Nanobody design against a halobacterial short-chain dehydrogenase/reductase (SDR)

Target sequence: MRSDSTAVVTGGGRGIGQAIAVELAKDGADVVLAGIDEGGMEETVSLIESEGQRAIDQYTDLKHYESVQSSIDTALEEFESIDILVNNAGIAGPTASCEEVSVEEWDDTIDVNLRGPFFACKEVLPVMKAQQYGRIVNVASVTGKRPLEQRTPYAATKMGLIGFTRTLAAEVGEYNINVNAICPGSVDGPRIRRVFEQKAESTGQSYEDVRQAAESESPRGELVEREDIAELAAFLCSDESERITGQDLNVSAGKVMY

Starting nanobody, numbered sequentially along the chain: QVQLQESGGGLVQPGGSLRLSCTASESLDDFDSVGWYRQISGKERELVARINLGTNSTDYSDSVKGRFTITRDNTKNTVYLQMNSLKRGDTAVYYCNANLEYEDGLAFIWGQGTQVTVSS

Predicted complex (target, then binder):
């Protein structure tokens, strides 16, 4: 990673985004957290400061271009450069048959998961081009590559990010800007554990049996940790990955290989 | 375990107003949305209003649009349902629900419910 790097991370208040923000800080980046989870972002700021780096949090509603624009302007005022952009913010969207998805729910999912990353890229790319340096990481999902019934808006946005990643990488490679996607599989944490608890209750299975069944879906026999995602993101933002661009890399313990 | 506690129900005349509260015992950071549902006597539980915690976008059933408003207070782990211009047909037990959707699985929590009775 370049000395004195500045990173913008969306959705950095918890989970994968928090782990990425902290890992970048361990590698020497100052971090701007852009999102709506103000309490979670304050926690992440504290974690980053404990690593000896600077952090600020900026309320950012990815559905609104002006909010993204303002947050990027503030980041430049504070740090004078933006070397890294991590588009991690996202929402699950509805679970429903396609024809039962409301237009409003579909629009919300698109706006956060796909249009938001476009807004962030639109604002940071002129800066990165002027710097002749940039690293963009889009957090997609294996779900975009693998079907998941009743999740058409989510799957569409995550596949859209892969297409967006490839095309943008081709456009900006000449400016020393890399653009890659990370496609997580099942990541251990409070959310999946709650799903396991619900399944255990509804089926009469033990929690451990439910968890073990999920773990056995991959060749490694285990879930992914948020730190696995964060370490790959930091590597893709480093000089050691200079010639890796336009890729969509799975971190799924081998559950998805394409 | 997160628990949801509803309050604010009661007896009200037609045309009146009530505000329901749903307070979580812990943060709802892991959940995607909070909804208000109601069960009219002899009928299935139905959605009344829902707020997405990641976007603050709201959704309402047709029967309550323009009369009910769902809001949240992030500092108190509380979601409100403001019910105006109440009608006799709004009489029901109102339940708060928090849910999350992860991969092909769901998790949710229901409150115990609070009675709203609209009568003259």
């Amino acid at each position: 990673m370049r000395s004195d790097s500045t990173a913008v991370v969306t959705g950095g208040g918890r989970g994968i985004g928090q782990a990425i923000a902290v890992e970048l800080a361990k590698d020497g980046a100052d971090v701007v957290l852009a999102g709506i989870d103000e309490g979670g972002m304050e926690e992440t700021v504290s974690l980053i400061e404990s690593e000896g780096q600077r952090a600020i949090d900026q309320y950012t509603d990815l559905k609104h271009y002006e909010s993204v624009q303002s947050s990027i302007d503030t980041a430049l005022e504070e740090f004078e450069s933006i070397d890294i952009l991590v588009n991690n913010a996202g929402i699950a969207g509805p679970t429903a048959s396609c024809e039962e998805v409301s237009v409003e729910e579909w629009d919300d999912t698109i706006d956060v998961n796909l249009r938001g990353p476009f807004f962030a890229c639109k604002e940071v790319l002129p800066v990165m081009k002027a710097q002749q340096y940039g690293r963009i990481v889009n957090v997609a999902s294996v779900t975009g590559k693998r079907p998941l019934e009743q999740r058409t808006p989510y799957a569409a946005t995550k596949m859209g990010l892969i297409g967006f990643t490839r095309t943008l990488a081709a456009e900006v490679g000449e400016y020393n800007i890399n653009v890659n996607a990370i496609c997580p599989g099942s990541v251990d944490g409070p959310r999946i554990r709650r799903v396991f608890e619900q399944k255990a209750e509804s089926t009469g299975q033990s929690y451990e049996d439910v968890r073990q069944a999920a773990e056995s879906e991959s060749p490694r026999g285990e879930l992914v940790e948020r730190e696995d995602i964060a370490e790959l993101a930091a590597f893709l933002c480093s000089d050691e990955s200079e010639r890796i661009t336009g890729q969509d890399l799975n971190v799924s313990a081998g559950k998805v290989m394409y | 375990q997160v628990q949801l506690q509803e309050s604010g129900g009661g007896l009200v005349q037609p045309g009146g107003s009530l505000r329901l509260s749903c307070t979580a015992s812990e943060s709802l950071d892991d959940f995607d949305s909070v909804g208000w549902y109601r069960q009219i006597s002899g009928k299935e539980r139905e959605l009344v209003a829902r707020i997405n915690l990641g976007t603050n976008s709201t959704d309402y059933s047709d029967s309550v649009k323009g009369r009910f408003t769902i809001t949240r207070d992030n500092t108190k782990n509380t979601v409100y349902l403001q019910m105006n211009s109440l009608k006799r047909g709004d009489t029901a037990v109102y339940y708060c629900n928090a849910n999350l959707e992860y991969e092909d699985g769901l998790a949710f929590i229901w409150g115990q419910g609070t009675q709203v009775t609209v009568s003259s």

All structures and binding changes come from a prediction model's assessment of each variant's interface, not from measurement.

Round 1. The mutations are D32->S in CDR1, and E101->V and E103->L in CDR3. D32 forms a salt bridge with target R191, E101 contacts target P94, T95 and R191, and E103 contacts target R151 and S186. Predicted binding is much weaker, and the variant has no reliable pose. Stripping acidic groups from an arginine-rich site probably costs electrostatic attraction.

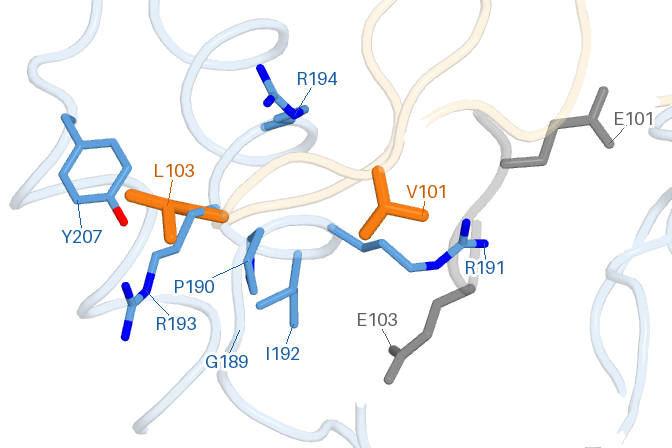
E101->V and E103->L overlaid on the parent pose near target R191 and R194, with old side chains gray, new ones orange and target residues blue. These views use one predicted model apiece and draw its polar contacts as dashes; only those that persist from model to model count as bonds in the text.

Round 2. In CDR1, D29->F replaces a residue touching target R14, and D30->E one contacting target R191 and R194. The variant is predicted to bind much more tightly and becomes the parent sequence. F29 lies against target R14, I36 and D37, plausibly burying more surface. E30 keeps the salt bridge to target R194, which binder E26 now joins.

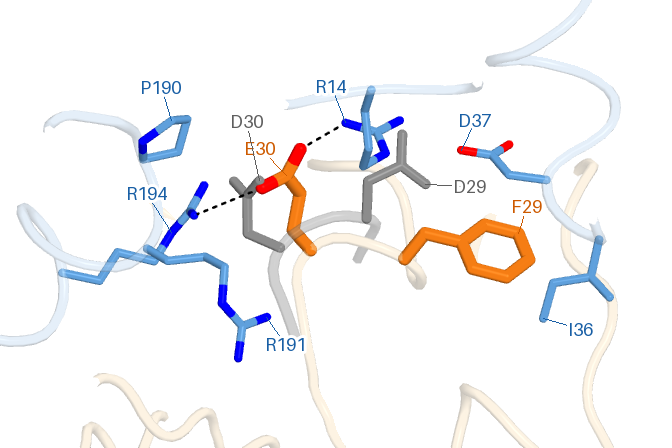
D29->F and D30->E with target R14, I36, D37 and R194.

Round 3. G54->R in CDR2 accompanies G105->L and F108->L in CDR3. G54 grazes target I36 and I91, G105 grazes target V195, and F108 makes a backbone hydrogen bond to target Q198. Predicted binding is far weaker. L105 reaches target V195 and K199, but L108 loses the hydrogen bond, and binder E101 its salt bridge to target R151. R54 sits near target R191, so repulsion is a likely contributor.

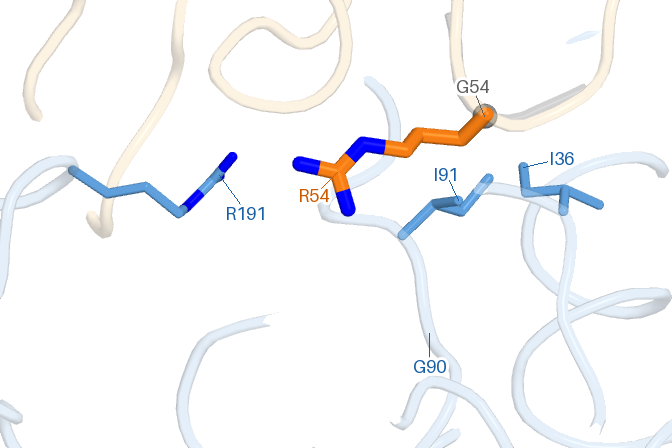
G54->R with target I36, I91 and R191.

Round 4. E30->R changes a salt-bridge partner of target R194, and T55->L changes a CDR2 residue resting on target K63, I91 and D108. This pair is predicted to bind much more weakly, with no trustworthy placement. Reversing the charge beside an arginine may be responsible, as may the bulkier leucine.

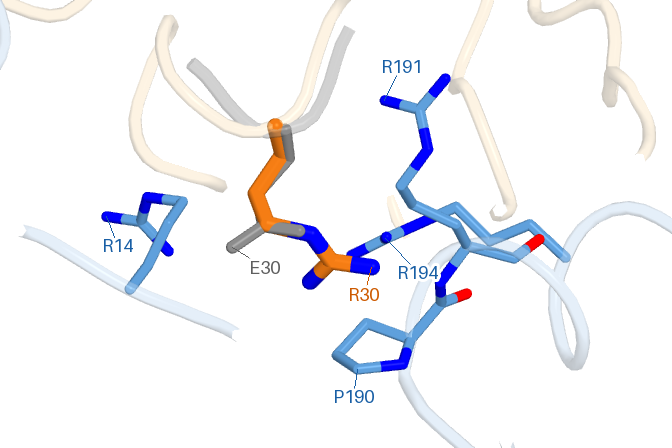
E30->R overlaid on the parent pose near target R191 and R194.

Round 5. CDR3 receives L100->T and D104->G. L100 leans on target R191 and R194, while D104 only brushes target L148. Predicted binding is stronger, and both mutations enter the parent sequence. T100 still meets target R191, and G104 skims target T95, L148 and R151. Binder Y102 gains target V195, and binder E30 a backbone hydrogen bond to target R194. Smaller residues may let the loop settle better.

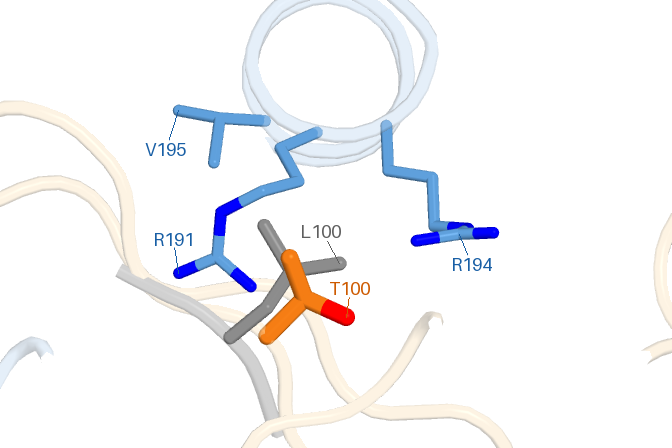
L100->T with target R191, R194 and V195.

Round 6. The mutations are G54->I, N56->G and E101->N. G54 lightly touches target I36 and I91, N56 has no stable partner, and E101 pairs with target R151. The variant is predicted to bind more weakly. I54 nestles against both isoleucines, and N101 hydrogen-bonds to target T95 and the G93 backbone. These gains may not repay the lost salt bridge.

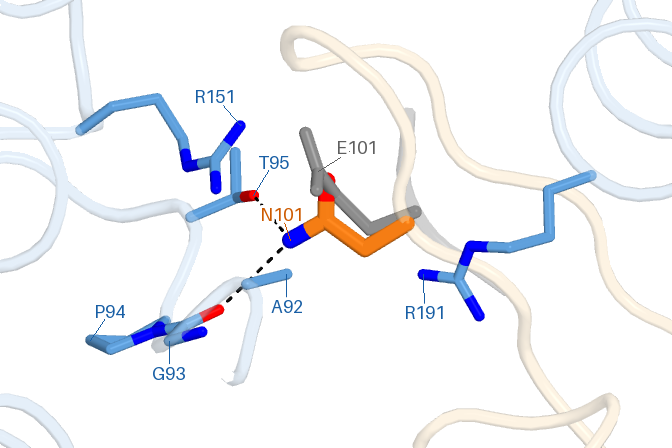
E101->N with target G93, T95, R151 and R191.

Round 7. E26->W replaces a CDR1 acid paired with target R194, and T55->D the threonine beside target K63, I91 and D108. Predicted binding is much weaker, and the model cannot place the nanobody with confidence. Losing the ion pair could explain this, as could setting an aspartate beside target D108.

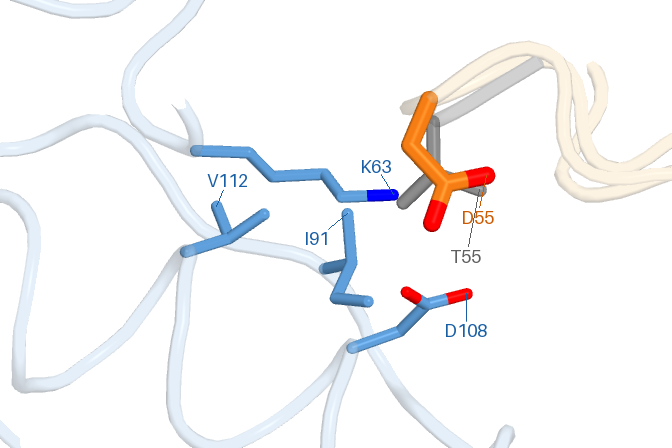
T55->D overlaid on the parent pose near target K63, I91 and D108.

Round 8. N52->H alters a CDR2 residue with no lasting target contact, alongside G54->I at the edge of target I36 and I91. Predicted binding is essentially unchanged, so the parent sequence stays. H52 finds no partner, while I54 again meets both isoleucines. Isoleucine seems tolerated here, which points to the other mutations for the loss in round 6.

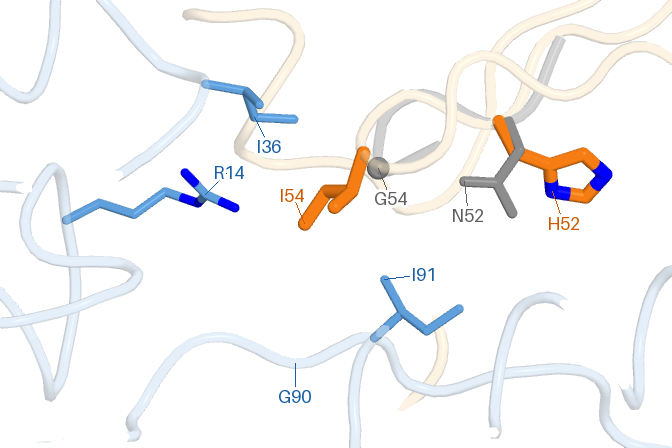
N52->H and G54->I with target I36 and I91.

Round 9. D32->N neutralizes the partner of target R191, and S57->R replaces a CDR2 serine hydrogen-bonded to target D108. The result is weaker predicted binding. N32 holds target R191 through a hydrogen bond instead of a salt bridge. R57 pairs with target D108 but approaches the positive target K63. Either electrostatic cost could outweigh the new pairing.

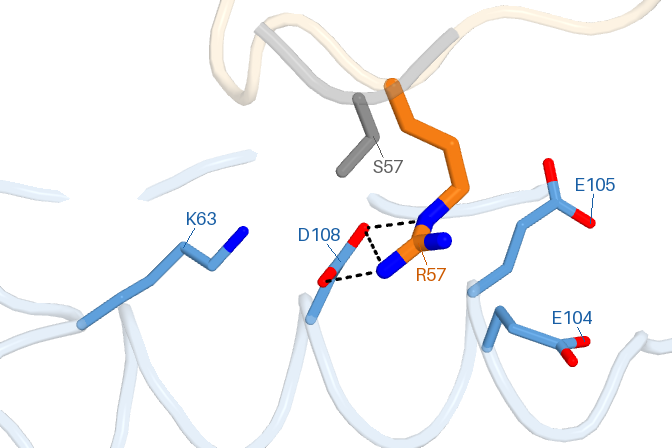
S57->R with target K63, E104 and D108.

Round 10. The mutations are S27->N, F31->P and F108->M. S27 makes no consistent target contact, while F31 and F108 just reach target R194 and Q198, respectively. The variant is predicted to bind far more weakly and lacks a dependable pose. Such light contacts do not explain the loss, though proline might distort CDR1.

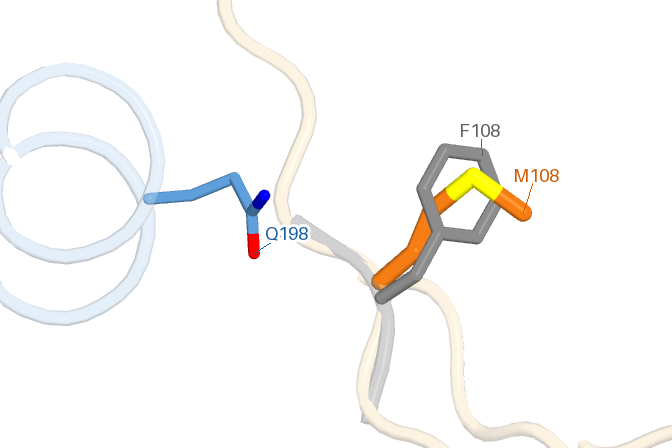
F108->M with target Q198.

Round 11. T55->I and Y102->F each remove a hydroxyl. T55 touches target K63, I91 and D108. Y102 sits among target S186, R191, I192 and V195 and hydrogen-bonds to the target V187 backbone. Predicted binding is weaker. Both replacements keep their packing, but the bond to V187 disappears, as does that between binder S57 and target D108. Shape alone appears insufficient.

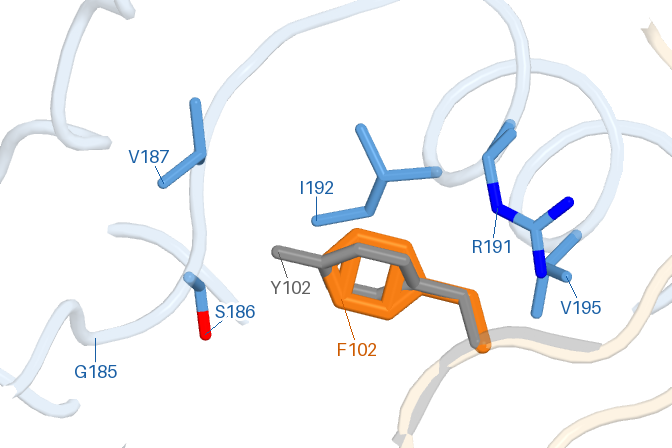
Y102->F with target S186, V187, R191, I192 and V195.

Round 12. E30->D shortens a residue whose backbone bonds to target R194, and T100->D puts an acid where threonine touches target R191. The pair is predicted to bind much more weakly. Yet D30 forms a salt bridge with target R14, and D100 with target R191 and R194, while binder A107 loses target Q198. The contacts do not account for the drop; desolvating a charge at 100 might.

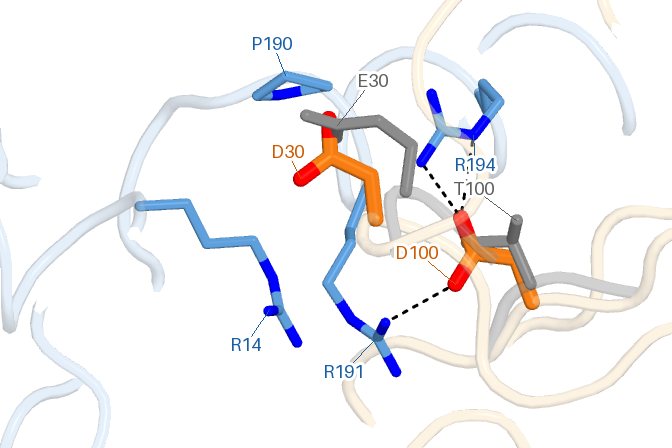
E30->D and T100->D with target R14, R191 and R194.

Round 13. V34->M in CDR1 joins G105->L and F108->N. V34 has no regular target contact, G105 grazes target V195, and F108 grazes target Q198. Predicted binding is stronger, making this the parent sequence. L105 rests on target V195 and K199, N108 makes a backbone hydrogen bond to target Q198, and M34 stays off the target. The added packing plausibly helps, which would suggest that L105 was not the problem in round 3, but no mutation is isolated.

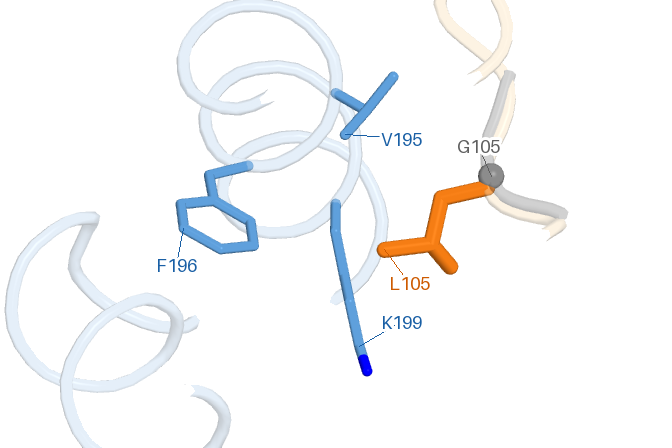
G105->L with target V195, F196 and K199.

Round 14. S57->H and E101->Y replace the partners of target D108 and R151, respectively. The variant is predicted to bind far more weakly. H57 contacts target E105 instead. Y101 lies against target T95, L148 and R151 without the salt bridge, which passes to binder D32. Binder T55, T100 and Y102 each lose a contact, suggesting that the larger side chains shift the interface.

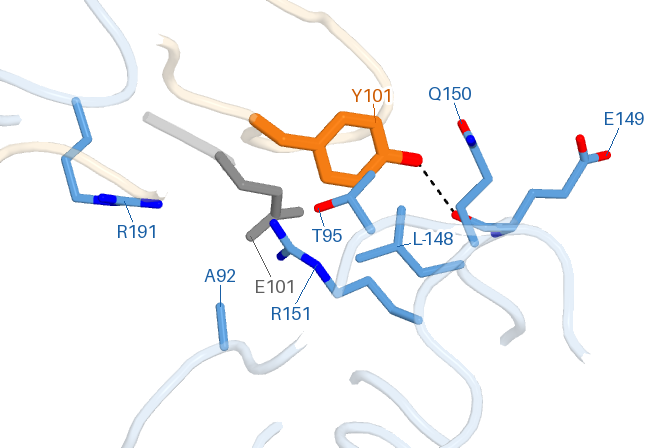
E101->Y with target T95, L148, E149 and R151.

Round 15. The mutations are T100->R and G104->Q. T100 touches target R191 and hydrogen-bonds to target R194, while G104 skims target T95, L148 and R151. Predicted binding is much weaker. R100 sits against both R191 and R194, probably repelling them, and Q104 contacts target L148. With round 12, this suggests that position 100 suits neither charge.

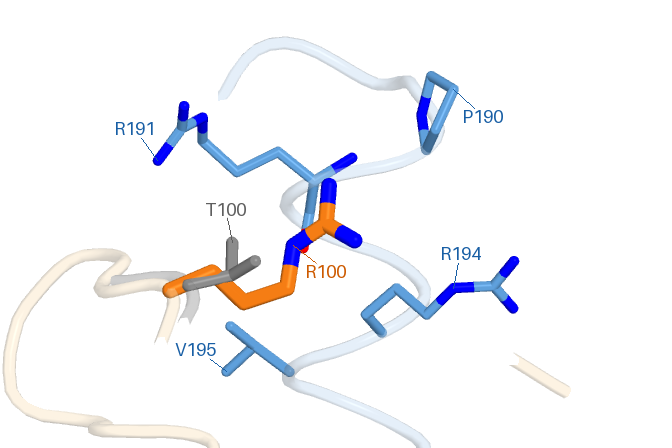
T100->R with target R191, R194 and V195.

The best design comes from round 13 and carries D29->F, D30->E, V34->M, L100->T, D104->G, G105->L and F108->N. It has a confidently modelled interface and is predicted to bind much more tightly than the start.

Final sequence: QVQLQESGGGLVQPGGSLRLSCTASESLFEFDSMGWYRQISGKERELVARINLGTNSTDYSDSVKGRFTITRDNTKNTVYLQMNSLKRGDTAVYYCNANTEYEGLLANIWGQGTQVTVSS

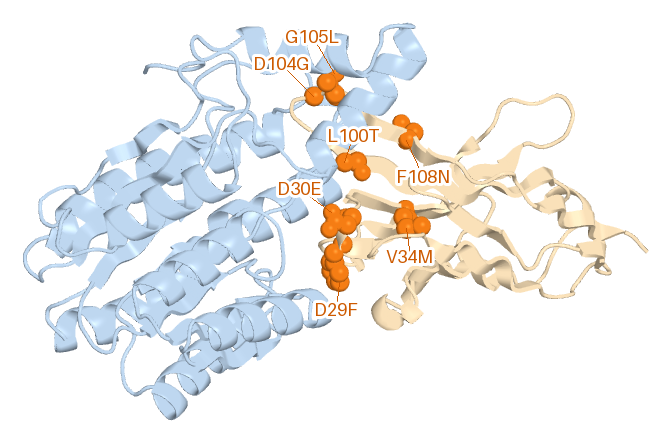
The final complex, with the target pale blue, the nanobody pale orange and side chains that differ from the start as orange spheres.

For this target, the predictions favor well-placed acids facing its basic residues: binder E26 at R194, D32 at R191, E101 at R151 and E103 at K255. They favor an aromatic F29 beside target R14 and I36, together with E30, and a leucine at 105 against target V195 and K199. Binder Y102 appears to need its ring for packing and its hydroxyl for the target V187 backbone. Small polar side chains suit binder positions 55 and 57 at target D108, and position 100 at target R191 and R194, with glycine at 104.

The predictions disfavor removing those acids, placing arginine near the target's positive charges, charging position 100 and enlarging 55 or 57. Because mutations always come in groups, each of these preferences is an inference.